User: The target, a putative pre-16S rRNA nuclease from Armatimonas, is: MRLLGVDLGTKRIGIAVTDELGFGAYPRTTLARARSRAEDIAAILAWAEREAAEAIVIGLPLSFQGTKNDWTLHCERFAAALGESTALPIILQDEFLSSQEAQADLIAAGVSRKRRDAVIDQAAAVRILESYLKSQ

The starting binder, a 92-residue minibinder, is: SEHRGARAIQRQYRAVFGEDVTLAEIANPAFFDRAGARIERELSRVIRAAEAKDELDADELDAFADRVDDLHDLQILLDVEQPRQERRRQQQ

In silico complex, binder last:
């Protein structure tokens, strides 16, 4: 089953796909957030069509305590709107963040958010898909 | 090292809310509950205001993203520092 993975960020949307059999996940692109939600949804659906995806897996970022926060709720509302715009199944995948102590240490040391984030944008959508595949 | 987290909270709290907090306030367990609740209220306000708009231009998108990210950075600092402060109090 070919899946499209979506990481909804504040500035960017990460896109990944699985192979047709769902054995692995691979990055595709990073989209800049558009001016409207409808445009963000259209861009995601264009990628789903391009990749012949059979479902969309969108990450649901939980707080560091494993609970929903207001950003989590924002992502849920986005996923609901996405589901209204397509016949494809929309799957919410809980996204458990790793230990936050390393992030806190970098913040305390004055490392810019840009430098803290530089390594990771495409990997988040891949990790969302990998987590979903593992849970099956 | 032992005050680095609290000093980071001071800087980030001022950046987010325009207010100073002291190391003594950060050592008080009531601070974390109040600051956490304040962050949650501000995140909800900012996110709902952005969602209520049909569109955000480039400057508005940048401001929205920066505000949410700055609030999340403060939340990370609080989440890490709170158990550190609790351990310090239990050693007394």
């Amino acid at each position: 089953m070919r899946l499209l993975g979506v990481d909804l960020g504040t500035k960017r949307i990460g896109i990944a796909v699985t192979d047709e059999l769902g054995f692995g996940a691979y990055p595709r692109t990073t989209l800049a957030r558009a001016r409207s939600r409808a445009e963000d949804i259209a861009a995601i659906l264009a990628w789903a069509e391009r990749e012949a995806a059979e479902a969309i897996v969108i990450g649901l970022p939980l707080s560091f305590q494993g609970t929903k926060n207001d950003w989590t709720l924002h992502c849920e509302r986005f996923a609901a709107a996405l589901g209204e715009s397509t016949a494809l199944p929309i799957i919410l995948q809980d996204e458990f963040l790793s230990s936050q102590e390393a992030q806190a240490d970098l913040i305390a040391a004055g490392v810019s958010r840009k430098r803290r984030d530089a390594v990771i944008d495409q990997a988040a959508a891949v990790r969302i898909l990998e987590s979903y595949l593992k849970s099956q | 090292s032992e005050h680095r987290g609290a000093r980071a909270i001071q800087r980030q709290y001022r950046a987010v809310f325009g207010e100073d907090v002291t190391l003594a306030e950060i050592a008080n367990p009531a601070f974390f509950d109040r600051a956490g609740a304040r962050i949650e209220r501000e995140l909800s306000r900012v996110i709902r205001a952005a969602e209520a708009k049909d569109e955000l231009d480039a400057d508005e998108l940048d401001a929205f993203a920066d505000r949410v990210d700055d609030l999340h950075d403060l939340q990370i600092l609080l989440d890490v520092e709170q158990p550190r402060q609790e351990r310090r109090r239990q050693q007394q």

Where do they meet?

Advisor: Binder helix 3 lies against target D70, W71 and H74, and the following loop meets R35. Helix 4 runs from target T10 and K11 past I107 and R113, while helix 1 touches A108. All structures and effects here come from computer prediction, not measurement.

User: Binder H72 packs on target W71. Would you expect H72N to destabilise the complex?

Advisor: No, predicted stability stays about the same, so the starting design remains the incumbent. Asparagine hydrogen-bonds to target N69 instead, perhaps an even trade.

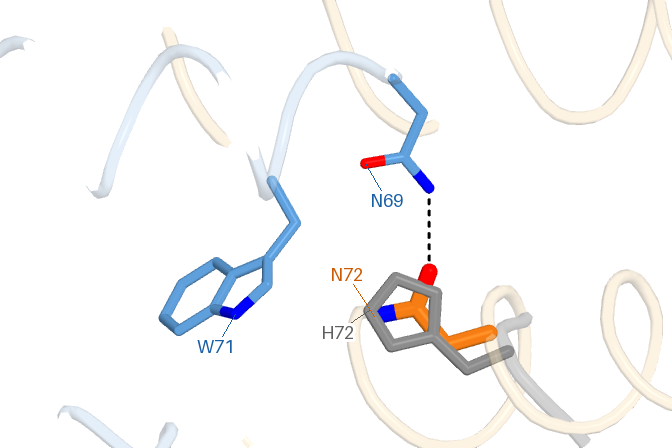
H72N beside target N69 and W71, with the old side chain gray, the new one orange and target residues blue. Throughout, dashed lines are the polar contacts of just the one model drawn; the text follows the consensus of the predictions, so the two can differ.

User: Binder R4 packs on target A108, and A65 on T10 and K11. E51 hydrogen-bonds to target H74 and pairs with R77. How would R4V, E51A and A65R change the interaction?

Advisor: They would likely weaken it greatly, and no reliable pose emerges. Alanine cannot make glutamate's polar contacts, and arginine may repel target K11, but the effects are inseparable.

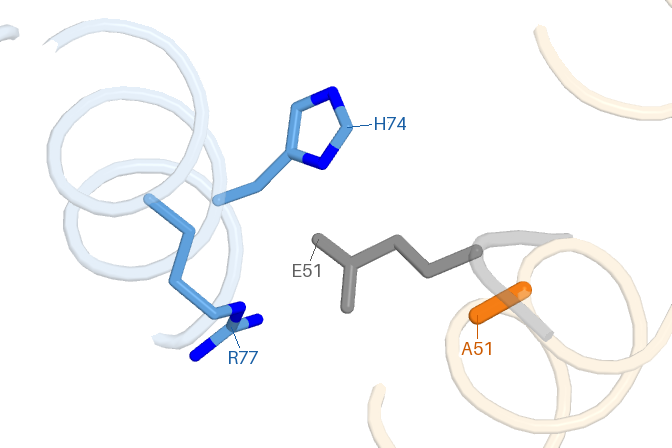
E51A on the incumbent's pose, with target H74 and R77.

User: Binder L78, Q82 and P83 have no consistent target contacts. Do L78V, Q82R and P83V improve binding?

Advisor: Yes, predicted binding improves, making this candidate the incumbent. Binder V83 and V80 now pack on target F64, and R84 gains a salt bridge to E101. Removing proline may steady helix 4, though no replacement is tested alone.

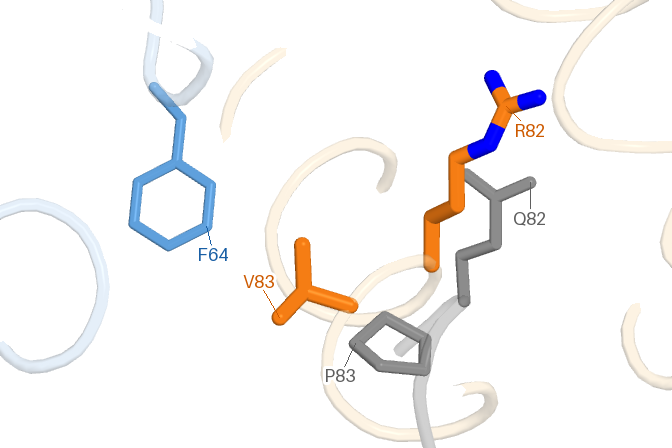
P83V and Q82R, with target F64.

User: Binder E40 sits near target D70, Q75 hydrogen-bonds to N69, and R84 pairs with E101 and D105. Can E40L, Q75R and R84K be regarded as beneficial?

Advisor: No, they are predicted to be highly detrimental. L40 and R75 only graze the target, and K84 keeps just the D105 bridge. Losing two polar links may outweigh any relief of repulsion between acids.

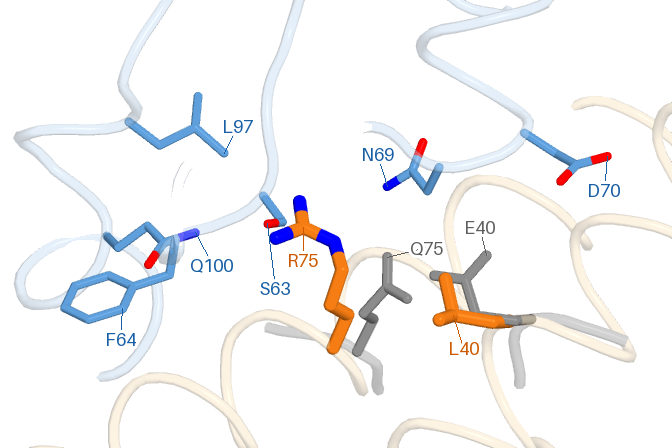
Q75R and E40L, with target residues including F64, N69 and D70.

User: The incumbent's H72 still packs on target W71. Is H72N an improvement or a regression here?

Advisor: A predicted improvement, and it is carried forward. N72 again hydrogen-bonds to target N69, and this time binder D69 gains a salt bridge to R113. A replacement's value evidently can depend on the surrounding sequence.

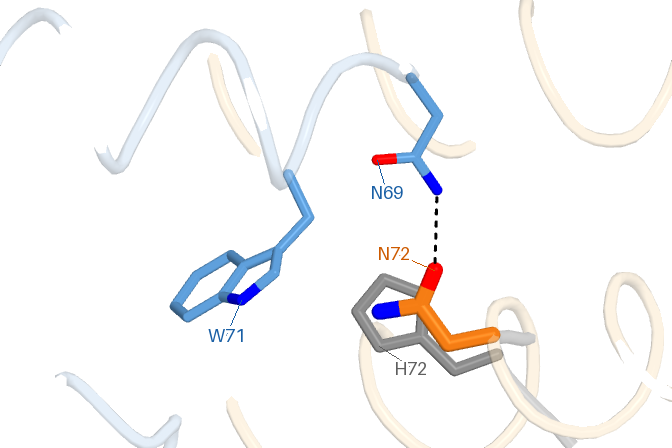
H72N, with target N69 and W71.

User: Binder R11 hydrogen-bonds to target A108's backbone, L43 packs on N69, and E51 holds H74 and R77. Would you expect R11Y, L43R and E51D to destabilise the complex?

Advisor: Yes, it is likely much less stable. Y11 loses contact, while R43 still packs on target N69. D51 keeps the R77 bridge but loses H74, suggesting that glutamate's length matters alongside its charge.

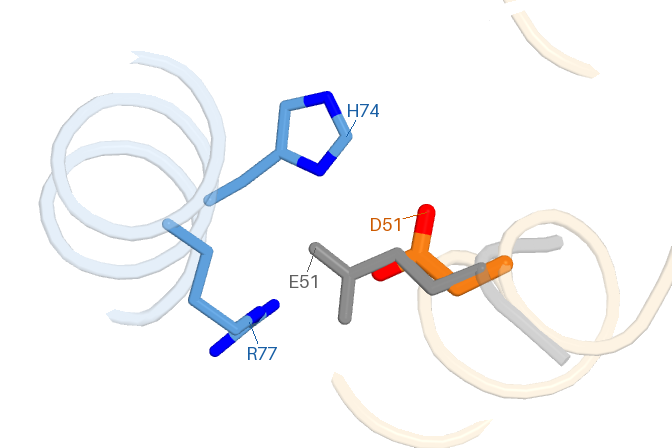
E51D, with target H74 and R77.

User: Binder E55, in the loop, packs and forms a salt bridge with target R35, near E39. How would E55V change the interaction?

Advisor: It would probably weaken it. Valine keeps the packing but cannot pair with arginine, and binder D69 also loses its R113 bridge. An acid seems useful here despite nearby target E39.

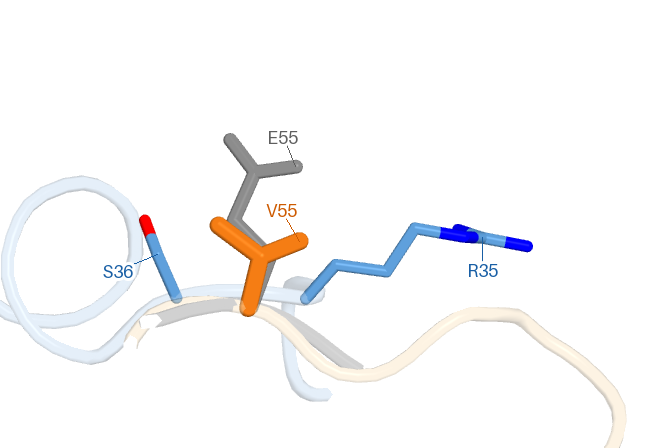
E55V, with target R35 and S36.

User: Binder L56 shares a backbone hydrogen bond with target R35, which D57 brushes and L61 packs against. Do L56Y, D57N and L61E improve binding?

Advisor: No, predicted binding gets worse. Y56 keeps the bond and adds packing on target S36 and H74, N57 skims T10, and E61 loses contact. Leucine's lost packing may cost more than tyrosine adds.

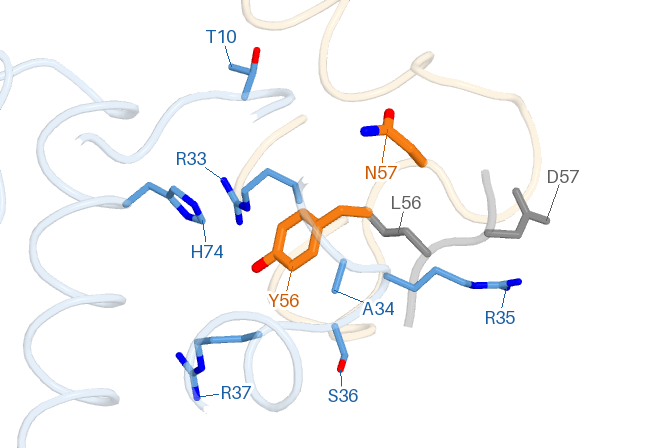
L56Y and D57N, with target residues including T10, R35, S36 and H74.

User: Binder L43 packs on target N69, V68 packs on T10 and W71, and R87 pairs with E101. Can L43E, V68D and R87I be regarded as beneficial?

Advisor: No, they are modelled as severely detrimental. All three lose contact, the binder shifts, and its I47 leaves the target's W71 patch. A charge at 68 is probably costly to bury against tryptophan.

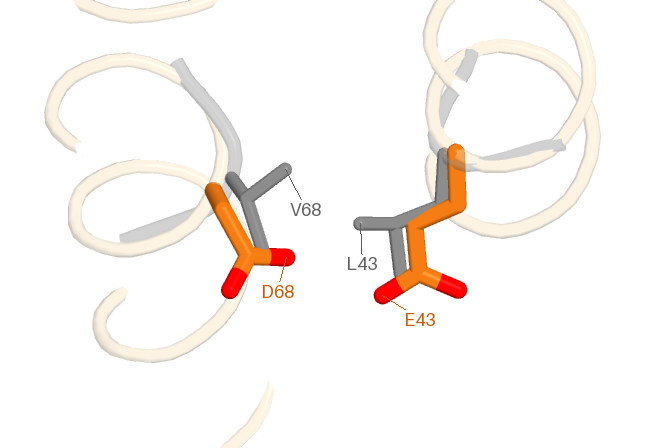
V68D and L43E, with the incumbent overlaid on the candidate's pose and no target residue near enough to draw.

User: Binder I47 packs on target D70, W71 and H74, D66 pairs with K11, and V68 touches T10 and W71. Is I47G, D66E and V68K an improvement or a regression?

Advisor: A large predicted regression. The pose moves, and all three positions lose contact, as does binder E51. Glycine offers no side chain for packing, and lysine again puts charge at 68, so either could contribute.

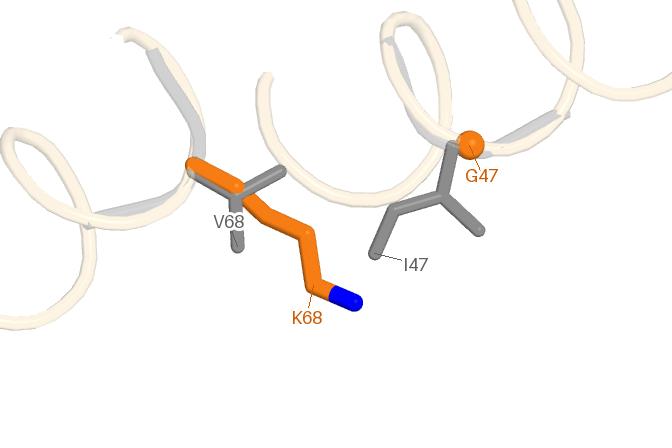
I47G and V68K, with the incumbent overlaid on the candidate's pose and no target residue near enough to draw.

User: Binder E51 holds target H74 and R77, D66 pairs with K11, and I76 packs on Q100 and A104. Would you expect E51I, D66Y and I76Q to destabilise the complex?

Advisor: Yes, it is likely destabilised badly, with no trustworthy pose. Removing two salt-bridging acids while making a packing residue polar offers several possible causes.

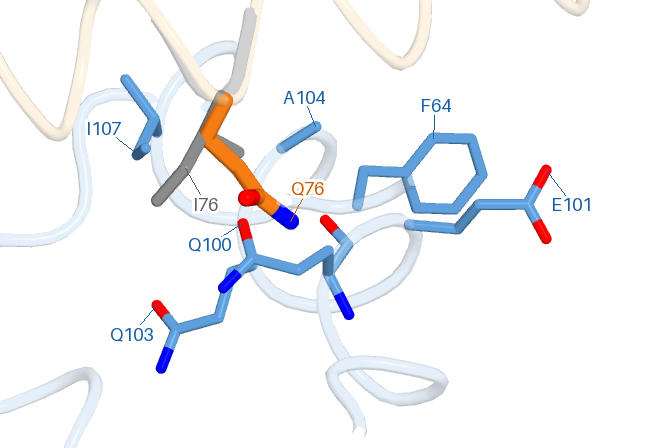
I76Q on the incumbent's pose, with target residues including Q100, Q103, A104 and I107.

User: Binder A35 has no steady contact. D73 packs on target I107 and pairs with R113 and R116, while R82 hydrogen-bonds to Q65. How would A35S, D73Y and R82Q change the interaction?

Advisor: They are predicted to strengthen it, giving a new incumbent. Y73 packs on target I107, R113 and R116, S35 stays clear, and the restored Q82 just brushes Q65. A ring against isoleucine and the arginines' long side chains may repay the lost bridges, though D73Y is not isolated.

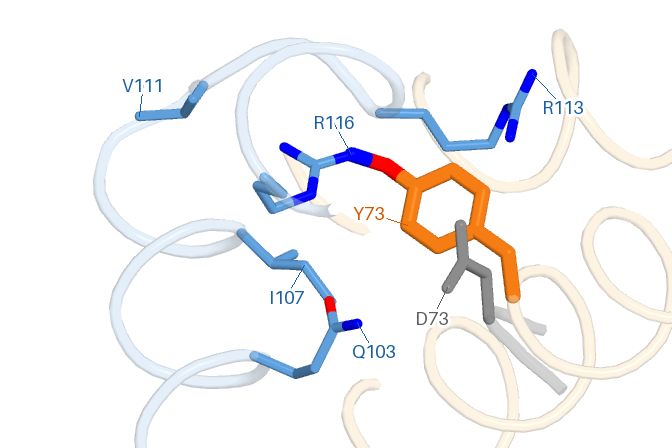
D73Y, with target residues including I107, R113 and R116.

User: Binder L43 grazes target N69 and D70, E55 packs on R35 near E39, and L61 grazes R33 through R35. Do L43Q, E55R and L61M improve binding?

Advisor: No, they worsen predicted binding. Q43 packs on target D70, M61 packs on R33 through R35, and R55 pairs with E39. However, R55 also faces R35's positive charge, and binder N72 loses its hydrogen bond, which may offset those gains.

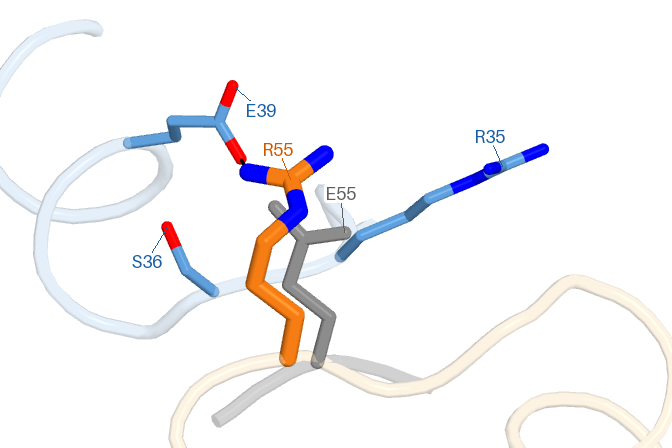
E55R, with target R35, S36 and E39.

User: Binder I47 and F64 both pack on target W71, and A65 on T10 and K11. Can I47H, F64L and A65E be regarded as beneficial?

Advisor: No, they are computed to be very detrimental, leaving the pose uncertain. Altering two of the tryptophan's hydrophobic partners may undo that patch, although A65E could share the blame.

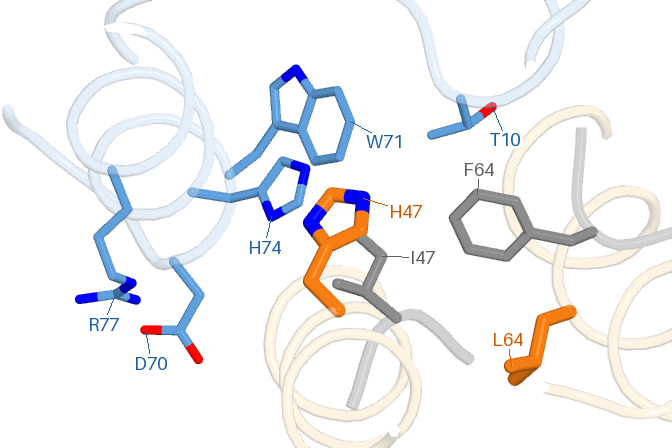
I47H and F64L on the incumbent's pose, with target residues including W71 and H74.

User: Binder L43 brushes target N69 and D70, E51 holds H74 and R77, and D66 pairs with K11. Is L43H, E51T and D66Y an improvement or a regression?

Advisor: A steep predicted regression, without a dependable pose. As in the earlier candidate containing D66Y, both acids disappear, plausibly leaving target R77 and K11 unpartnered.

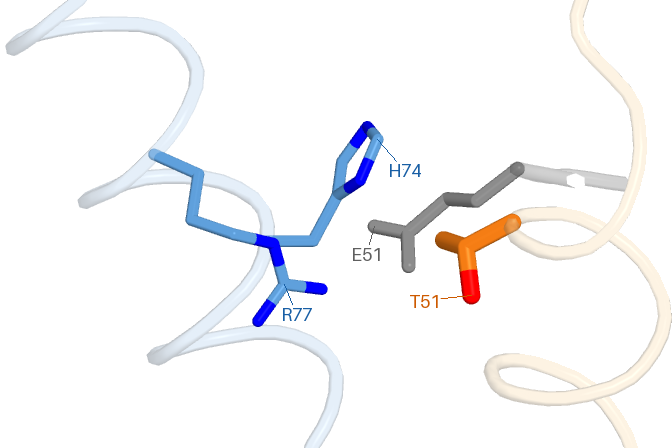
E51T on the incumbent's pose, with target H74 and R77.

User: Binder F64 packs on target W71, V68 on T10 and W71, and N72 hydrogen-bonds to N69. Would you expect F64D, V68F and N72Q to destabilise the complex?

Advisor: Yes, a large loss of stability is predicted. The binder shifts, D64 loses contact, and Q72 merely skims target W71, while F68 retains both partners. Trading a ring for a charge beside tryptophan is one plausible cause.

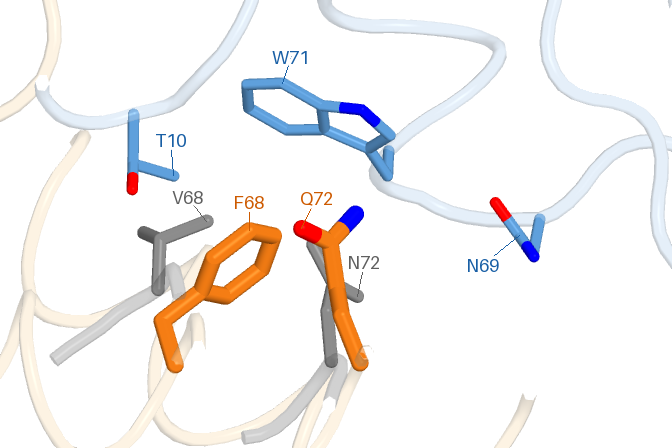
V68F and N72Q, with target T10, N69 and W71.

User: Which design is best overall?

Advisor: The incumbent carrying A35S, H72N, D73Y, L78V and P83V. Its predicted binding is far better than the start's, and its interface is modelled with confidence.

Its sequence is: SEHRGARAIQRQYRAVFGEDVTLAEIANPAFFDRSGARIERELSRVIRAAEAKDELDADELDAFADRVDDLNYLQILVDVEQVRQERRRQQQ

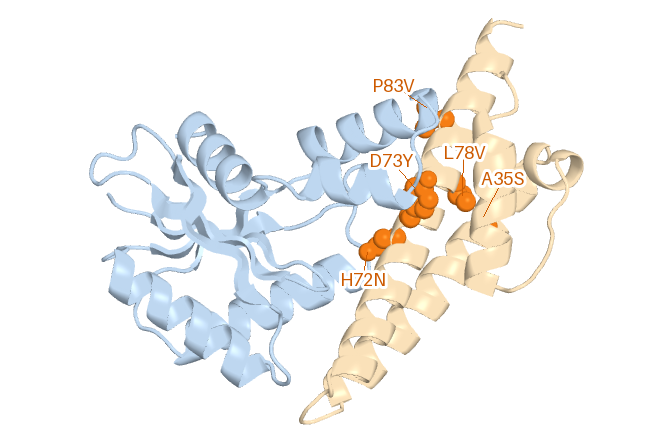
The final complex, with the target pale blue, the binder pale orange and side chains differing from the start as orange spheres.

User: What does this target want from a binder?

Advisor: The predictions favor hydrophobic binder residues I47, F64 and V68 around target W71, with small A65 against T10 and K11. They favor glutamate at binder 51 for target H74 and R77, and acids at 55 and 66 near R35 and K11. Along helix 4, they favor the amides N72 and Q75 for target N69, tyrosine at 73 against I107 and the arginines, and nonpolar residues at 76, 77 and 80.

Most of these preferences are inferred from grouped replacements, since only H72N and E55V appear alone. With that caution, the predictions argue against charge at binder 64 or 68, stripping the side chain from 47, shortening or neutralising E51, and giving up the acid at 55.